Client: One aspartate in a target loop has much of the nanobody's CDR2 gathered around it. The target is an HTH-like domain-containing protein from Sphingomonadales.

Target sequence: MQISQLAKILSERVANAGKGERVTQIHLFGIEFADEIGSAANQVVEASDIDNSYATEVRKGMRLAQFVQRR

Starting nanobody: QVQLQESGGGLVQAGGSLRLSCAASGGTLSKYAMGWFRQAPGKEREFVAASQRKLGTTYYADSVRGRFTISRDNAKNTVYLEMNSLKPEDTAVYYCAAQGVGLGPNAGEDEVDFWGQGTQVTVSS

Predicted structure:
């Protein structure tokens, strides 16, 4: 997937997140797209609607991918 | 610290149109998701519309989709709500809202970073 496609998915999930679930959606995004993101977490966040500091939360989600499976 | 001031409210007949403005000072709107909420007497403040800061994606409450349009003018540091085909049910105080991460239909009132003061819209039958 291209960086712009990933950034759009991230942005839409955060905007549509339920109450108190914005960071949860960032972590789930990292889990689901860990392989597609690869080393480009900063670039994905920069292209998105969310603040650059949240690249750290995307990477935390990507690390969780090795411990969990998507349903 | 962003301060938000709404204007453009007033009395209008059903079927009419109004354009609300929300001017920001103390910061730039390009850093925020911007939106509009409304509150009728005795009801909770409800989501109306939002525009995201970078990609510009818009969201609307089902009750206003197709009738209301949110837009931005970053050069004027202002967000607008164009309201057409107004109904008596649209009568409310309309509030401008800003959020640094994202703003959509499921956002709680406590998840908005900055609120405006509100502007009254009254739609007569």
């Amino acid at each position: 997937m291209q960086i712009s496609q990933l950034a759009k998915i991230l942005s839409e999930r955060v905007a549509n997140a339920g109450k108190g679930e914005r960071v949860t959606q960032i972590h789930l995004f990292g889990i689901e797209f860990a392989d597609e993101i690869g080393s480009a977490a900063n670039q994905v966040v920069e292209a998105s609607d969310i603040d650059n500091s949240y690249a750290t939360e995307v990477r935390k989600g990507m690390r969780l991918a090795q411990f969990v499976q998507r349903r | 610290q962003v301060q938000l001031q709404e204007s453009g409210g007033g009395l209008v007949q059903a079927g009419g149109s109004l354009r609300l403005s929300c001017a920001a000072s103390g910061g730039t709107l390009s850093k925020y998701a911007m939106g509009w909420f409304r509150q009728a007497p005795g009801k909770e403040r409800e989501f109306v519309a939002a525009s995201q800061r970078k990609l510009g994606t818009t969201y609307y409450a089902d009750s206003v989709r197709g009738r209301f349009t949110i837009s931005r003018d970053n050069a004027k540091n202002t967000v607008y709500l164009e309201m057409n085909s107004l109904k008596p049910e649209d009568t409310a105080v309309y509030y401008c809202a800003a959020q640094g991460v994202g703003l959509g239909p499921n956002a709680g009132e406590d998840e908005v970073d900055f609120w405006g003061q509100g502007t009254q819209v009254t739609v007569s039958s």

How do they meet?

Consultant: That is the target's Asp49, numbering each chain sequentially, and binder residues 52 to 55 surround it. CDR3 reaches the target's Ala15, Lys19, Arg22 and Tyr54. The structures are models, so every binding effect here is a prediction, not a measurement.

Client: Take Q99A+V101L. The binder's Gln99 grazes target Arg22, and Val101 rests against target Arg22 and Tyr54.

Consultant: The pair is predicted to be harmless, with no real gain, so the starting design remains the baseline. Both new residues keep the same partners. Elsewhere, new backbone hydrogen bonds may offset lost salt bridges to target Glu46 and Lys19.

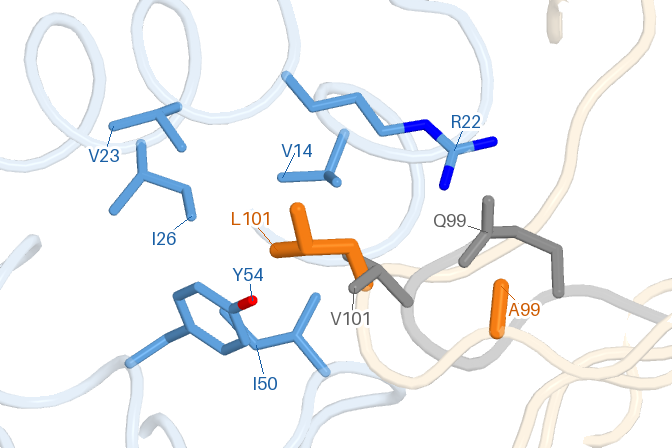
V101L and Q99A near target Arg22, Ile50 and Tyr54, with old side chains gray, new ones orange and target residues blue. Only one of the repeated predictions is pictured each time, with dashes for its possible hydrogen bonds; only those that persist from model to model count as bonds in the text.

Client: What about K54A+E111K? Binder Lys54 forms a salt bridge with target Glu46 and hydrogen-bonds to Asp49; binder Glu111 contacts target Lys19 and the Gly20 backbone.

Consultant: Predicted affinity is far lower, and no reliable binding arrangement emerges. Removing a charge pair and placing lysine beside the target's Lys19 could each contribute.

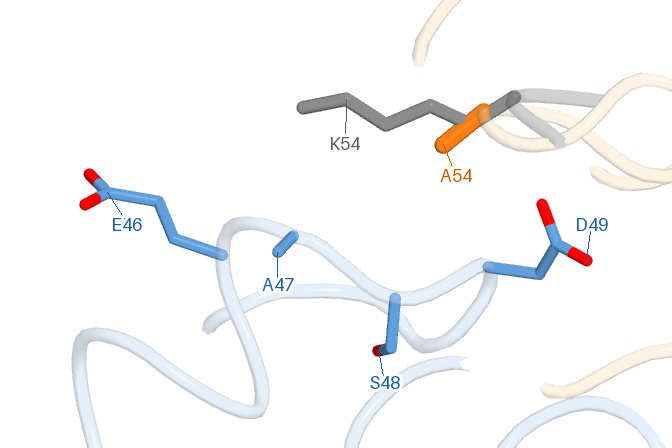
K54A beside target Glu46, Ser48 and Asp49.

Client: And R53Q+P105S? The binder's Arg53 hydrogen-bonds to the backbone of target Asp49 and Ile50, while Pro105 brushes target Asn16.

Consultant: This is predicted to be very harmful, leaving the nanobody's placement uncertain. Glutamine lacks arginine's reach and charge, and losing proline may loosen CDR3.

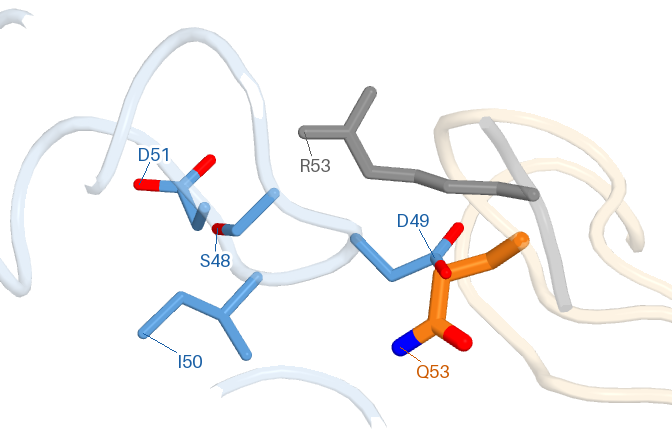
R53Q near target Asp49, Ile50 and Asp51.

Client: In Y59H+E111S, binder Tyr59 lies against target Ala15 and hydrogen-bonds to Asn16, and Glu111 is again the residue beside target Lys19.

Consultant: The predicted effect is strongly negative, without a dependable model of the complex. Both replacements are shorter and may fall short of their partners.

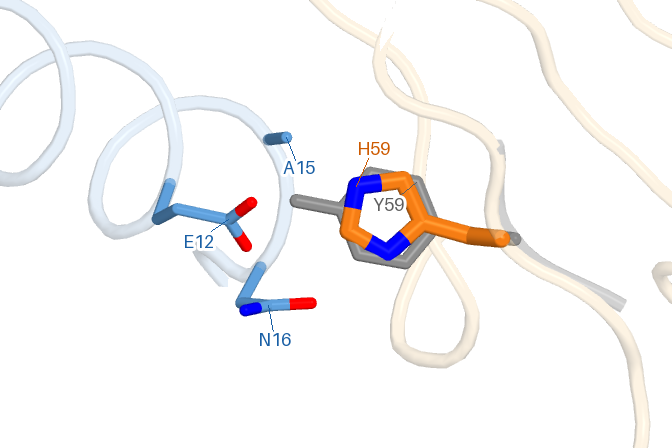
Y59H near target Glu12, Ala15 and Asn16.

Client: How does Q99M+G104S fare? Binder Gln99 skims target Arg22, and Gly104 shares a backbone hydrogen bond with target Ala15.

Consultant: It is computed to be highly unfavorable, and the docking is uncertain. Glycine may allow a backbone shape that serine resists, though the methionine could also be responsible.

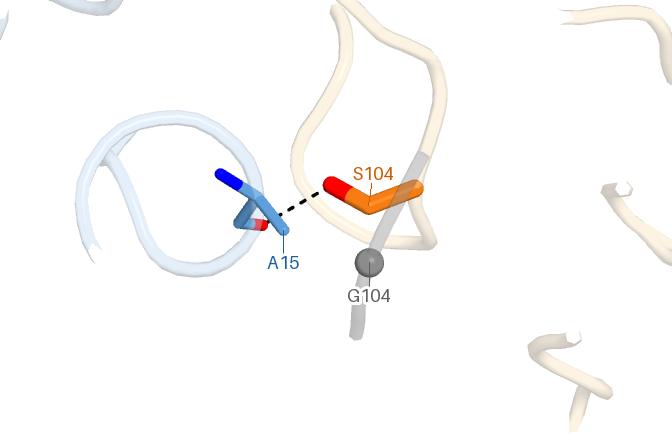
G104S beside target Ala15.

Client: Consider R53G+G56M. Binder Arg53 holds the backbone of target Asp49 and Ile50, and Gly56 just reaches Asp49.

Consultant: That is predicted to impair binding, with no trustworthy placement. Moving the glycine may reshape CDR2, and the arginine side chain is gone too.

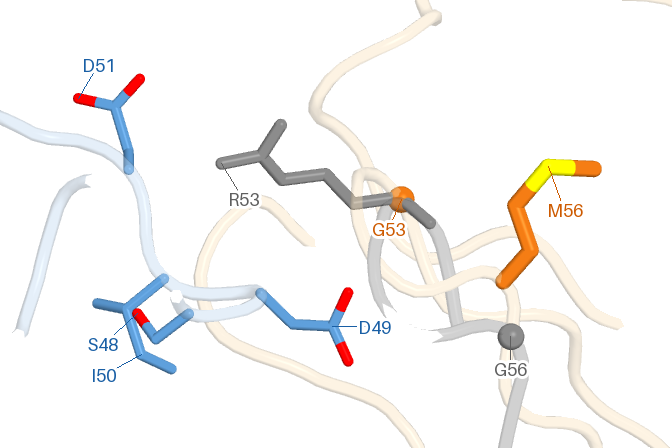
R53G and G56M near target Ser48, Asp49, Ile50 and Asp51.

Client: What of L29I+V101L? Binder Leu29, in CDR1, has no lasting target contact; Val101 meets target Arg22 and Tyr54.

Consultant: Predicted affinity is higher, and this becomes the baseline. Leu101 also reaches target Ile50, and binder Gln99 settles against Arg22. The longer side chain plausibly fills a hydrophobic patch better. But V101L brings no gain alongside Q99A, so Ile29 may matter despite staying off the target.

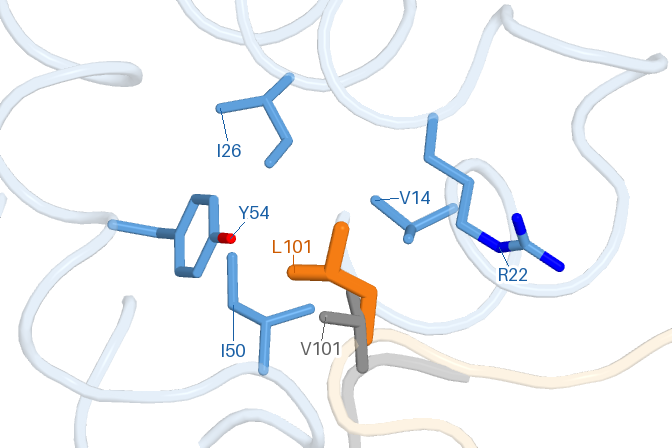
V101L among target Val14, Arg22, Ile50 and Tyr54.

Client: Then Q99D+G100K? Binder Gln99 now leans on target Arg22, while Gly100 lightly touches target Asp49 and Asp51.

Consultant: The pair is predicted to improve binding, and both changes join the baseline. Asp99 forms a salt bridge with Arg22. Lys100 lies against Asp51, and their backbones hydrogen-bond. Each new charge faces an opposite one, which probably helps, although the lysine shows no salt bridge.

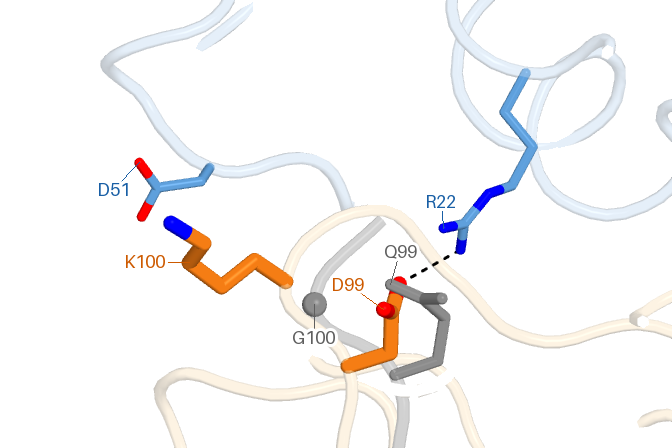
G100K and Q99D with target Arg22 and Asp51.

Client: How about G102E+G104Y? The backbone of binder Gly102 hydrogen-bonds to target Arg22, and Gly104 now only grazes target Ala15.

Consultant: These are predicted to be severely harmful, and the complex cannot be modeled with confidence. Large side chains may crowd this stretch or distort its backbone.

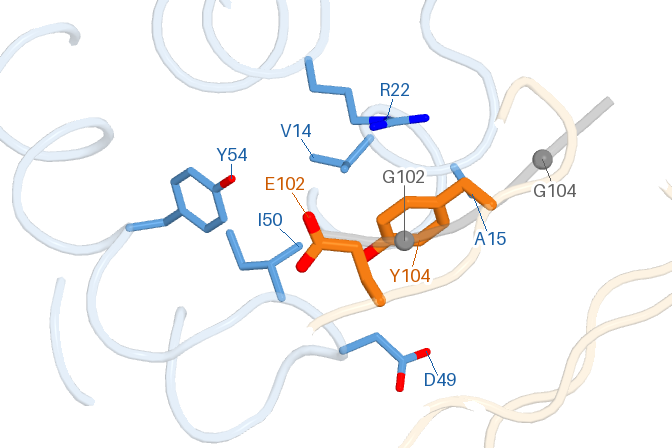
G104Y and G102E near target Ala15, Arg22 and Tyr54.

Client: Take K100G+P105R. Binder Lys100 sits against target Asp51, and Pro105 skims target Ala15 and Asn16.

Consultant: The predicted effect is negative, and large. Gly100 keeps the backbone bond to Asp51 but loses the other contact. Arg105 only brushes Asn16, and binder Tyr59 loses its hydrogen bond there. Replacing both lysine and proline may leave the loop too mobile.

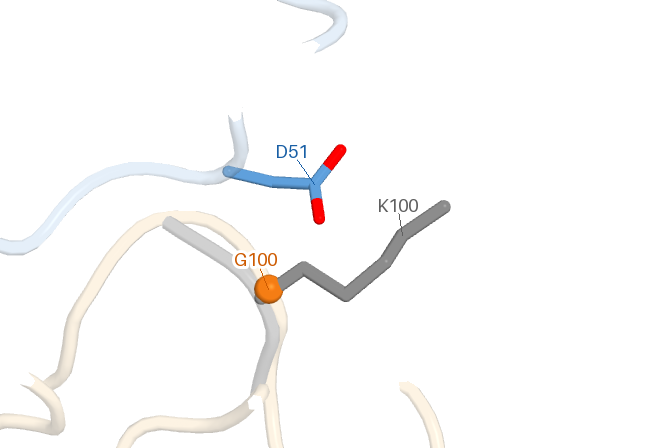
K100G beside target Asp51.

Client: And K100Q+P105Y, replacing the same neighbors of target Asp51 and Asn16?

Consultant: That is computed to be unfavorable. Gln100 preserves the Asp51 contacts without the charge, and Tyr105 remains peripheral. Binder Tyr59 again loses its bond to Asn16, and Glu111 loses a salt bridge to target Arg22, suggesting that the loop shifts.

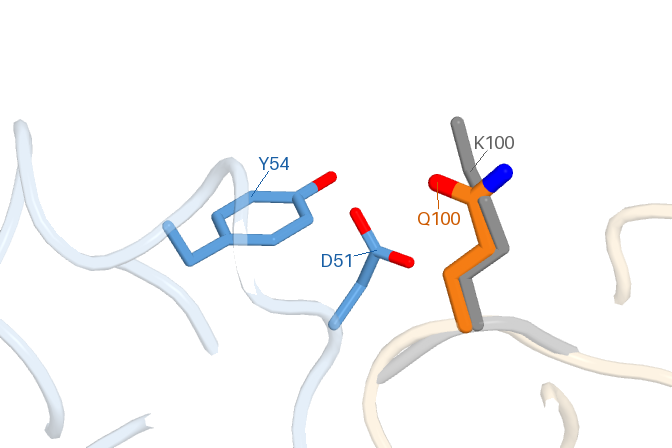
K100Q near target Asp51 and Tyr54.

Client: What does L55G+L101V do? Binder Leu55 lies against target Lys8 and Asp49; Leu101 contacts target Arg22, Ile50 and Tyr54.

Consultant: Predicted affinity is much lower, with no convincing bound arrangement. Both loops give up nonpolar surface, a likely cause.

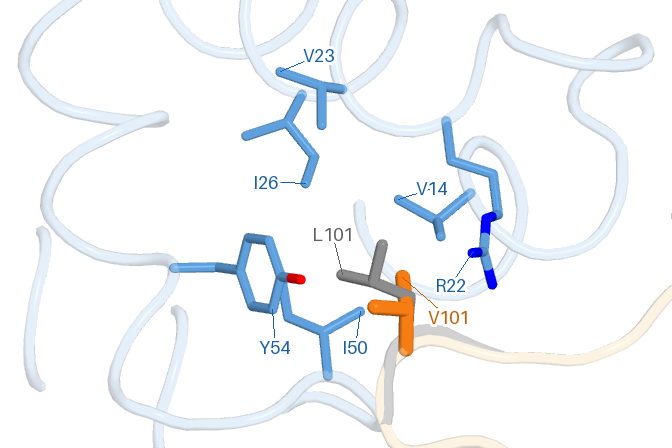
L101V among target Arg22, Ile50 and Tyr54.

Client: Suppose L55Y+G108S. Besides touching target Lys8, binder Leu55 bonds to Asp49 through its backbone; Gly108 brushes target Lys19.

Consultant: The design is predicted to be harmful. Tyr55 keeps Lys8 and the backbone bond, but trades snug contact with Asp49 for target Ala47 and Ser48, hydrogen-bonding to the Ala47 backbone. Ser108 rests on Lys19. Perhaps the fit against Asp49 matters more than these additions.

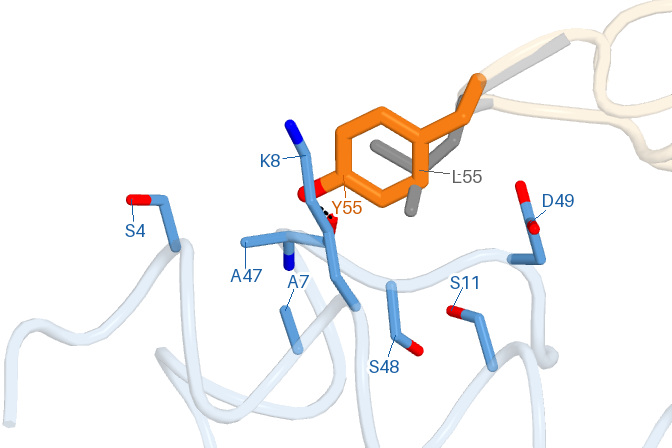
L55Y near target Lys8, Ala47, Ser48 and Asp49.

Client: What about R53S+L55R? Both original binder residues contact target Asp49, with Arg53 also bonding to Ile50 and Leu55 touching Lys8.

Consultant: This is predicted to impair binding. Ser53 bonds only to Asp49, while Arg55 keeps leucine's contacts and adds target Ser48. Binder Lys54 gains bonds to the target backbone, but Tyr59 leaves target Asn16. The lost Ile50 bond, or a positive charge beside Lys8, may be costly.

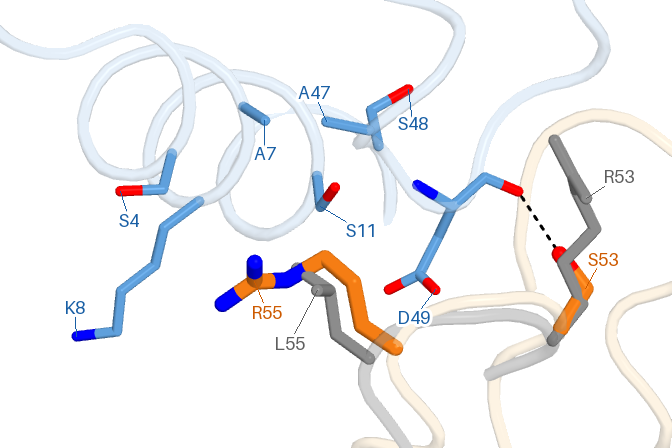
L55R and R53S near target Lys8, Ser48 and Asp49.

Client: And D99S+L101K? Binder Asp99 pairs with target Arg22, and Leu101 sits among target Arg22, Ile50 and Tyr54.

Consultant: It is computed to be strongly unfavorable. Ser99 makes no stable contact, Lys101 misses Ile50, and binder Tyr59 leaves target Asn16. Removing a negative charge and adding a positive one probably suits Arg22 poorly.

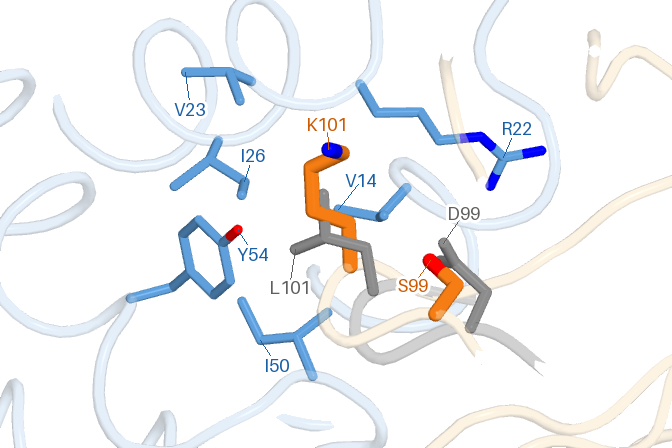
L101K and D99S near target Arg22, Ile50 and Tyr54.

Client: Consider K100H+G104V, where binder Lys100 contacts target Asp51 and Gly104 skims target Ala15.

Consultant: The predicted effect is sharply negative. His100 retains the Asp51 contacts and Val104 presses against Ala15, but binder Lys54, Leu55 and Tyr59 lose contacts with target Glu46, Lys8 and Ala15, respectively. Valine may wedge the partners apart, and histidine is mostly uncharged.

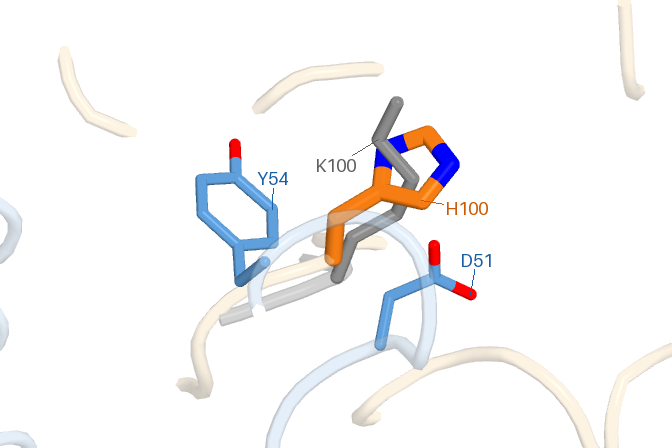
K100H near target Asp51 and Tyr54.

Client: How does L103I+V112I fare? Binder Leu103 grazes target Ala15, and Val112 has no persistent target contact.

Consultant: The pair is predicted to be helpful and enters the baseline. The contacts don't explain why: both isoleucines touch as little as their predecessors, and binder Glu111 loses its salt bridge to target Arg22. Better support within CDR3 is one possibility.

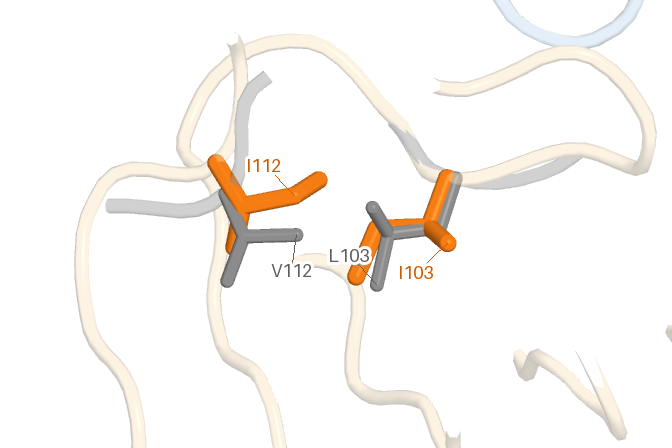
L103I and V112I, with no target residue close enough to draw.

Client: What of G56N+L101V? Binder Gly56 brushes target Asp49, and Leu101 meets target Arg22, Ile50 and Tyr54.

Consultant: Predicted affinity is lower. Asn56 has no lasting contact, Val101 misses Ile50, and binder Tyr59 sits less closely against target Asn16. This fits a preference for leucine's reach, though the asparagine may contribute.

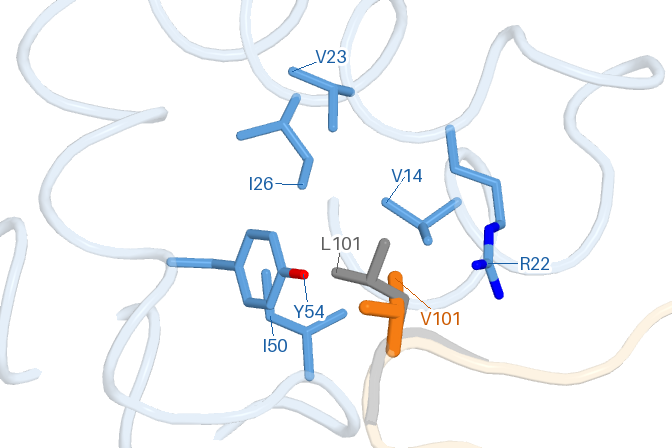
L101V near target Val14, Arg22, Ile50 and Tyr54.

Client: And R53S+L101Y? Binder Arg53 bonds to target Asp49 and Ile50, and Leu101 touches Ile50 too, along with Arg22 and Tyr54.

Consultant: This is predicted to impair binding severely. Tyr101 spreads across target Val14, Arg22, Val23 and Ile26 and hydrogen-bonds to Tyr54, yet neither new residue holds Ile50. Binder Lys54 also loosens against target Ala47 and Asp49. The ring may displace CDR2, or the serine may weaken it.

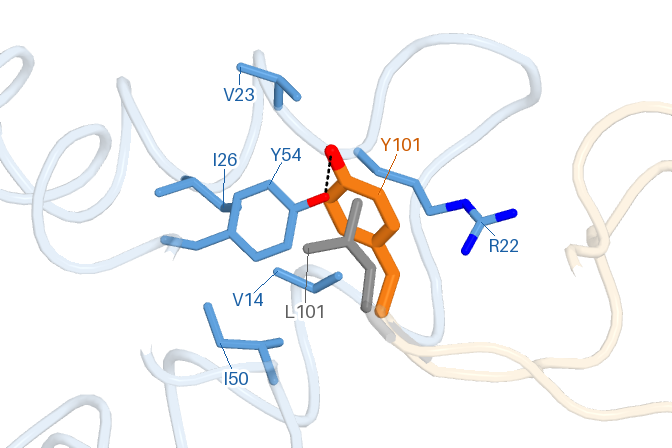
L101Y among target Val14, Arg22, Val23, Ile26, Ile50 and Tyr54.

Client: Which design comes out best?

Consultant: The one carrying L29I+Q99D+G100K+V101L+L103I+V112I. Its predicted affinity is far higher than the start's, and its interface is modeled confidently.

Final nanobody: QVQLQESGGGLVQAGGSLRLSCAASGGTISKYAMGWFRQAPGKEREFVAASQRKLGTTYYADSVRGRFTISRDNAKNTVYLEMNSLKPEDTAVYYCAADKLGIGPNAGEDEIDFWGQGTQVTVSS

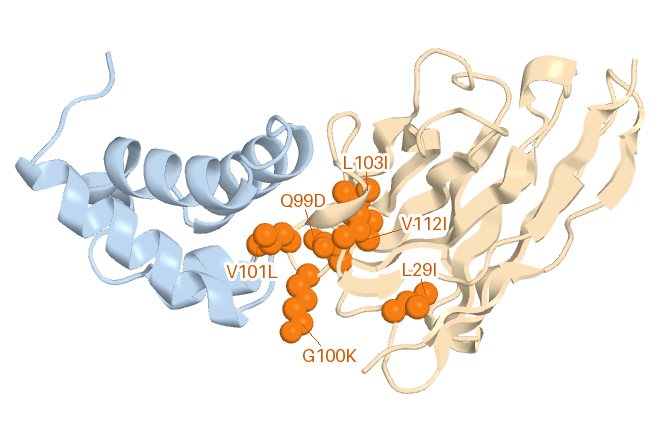
The final complex, with the target pale blue, the binder pale orange and side chains that differ from the start as orange spheres.

Client: So what does this target want?

Consultant: The predictions favor binder Arg53, Lys54 and Leu55 around the target's acidic Asp49 loop, supplying long basic side chains, nonpolar contact and backbone hydrogen bonds. Binder Tyr59 suits target Ala15 and Asn16. In CDR3, they favor an acid at 99 facing target Arg22, lysine at 100 beside Asp51, a leucine-sized hydrophobe at 101 reaching Ile50 and Tyr54, and glutamate at 111 near Lys19.

They disfavor positive charge at binder positions 101 and 111, shortening Arg53, and replacing Pro105 or the glycines at 56, 102 and 104. Because the changes come in pairs, each preference is an inference. Extra contacts that come at the expense of the hold on target Asp49 and Ile50 are not predicted to pay.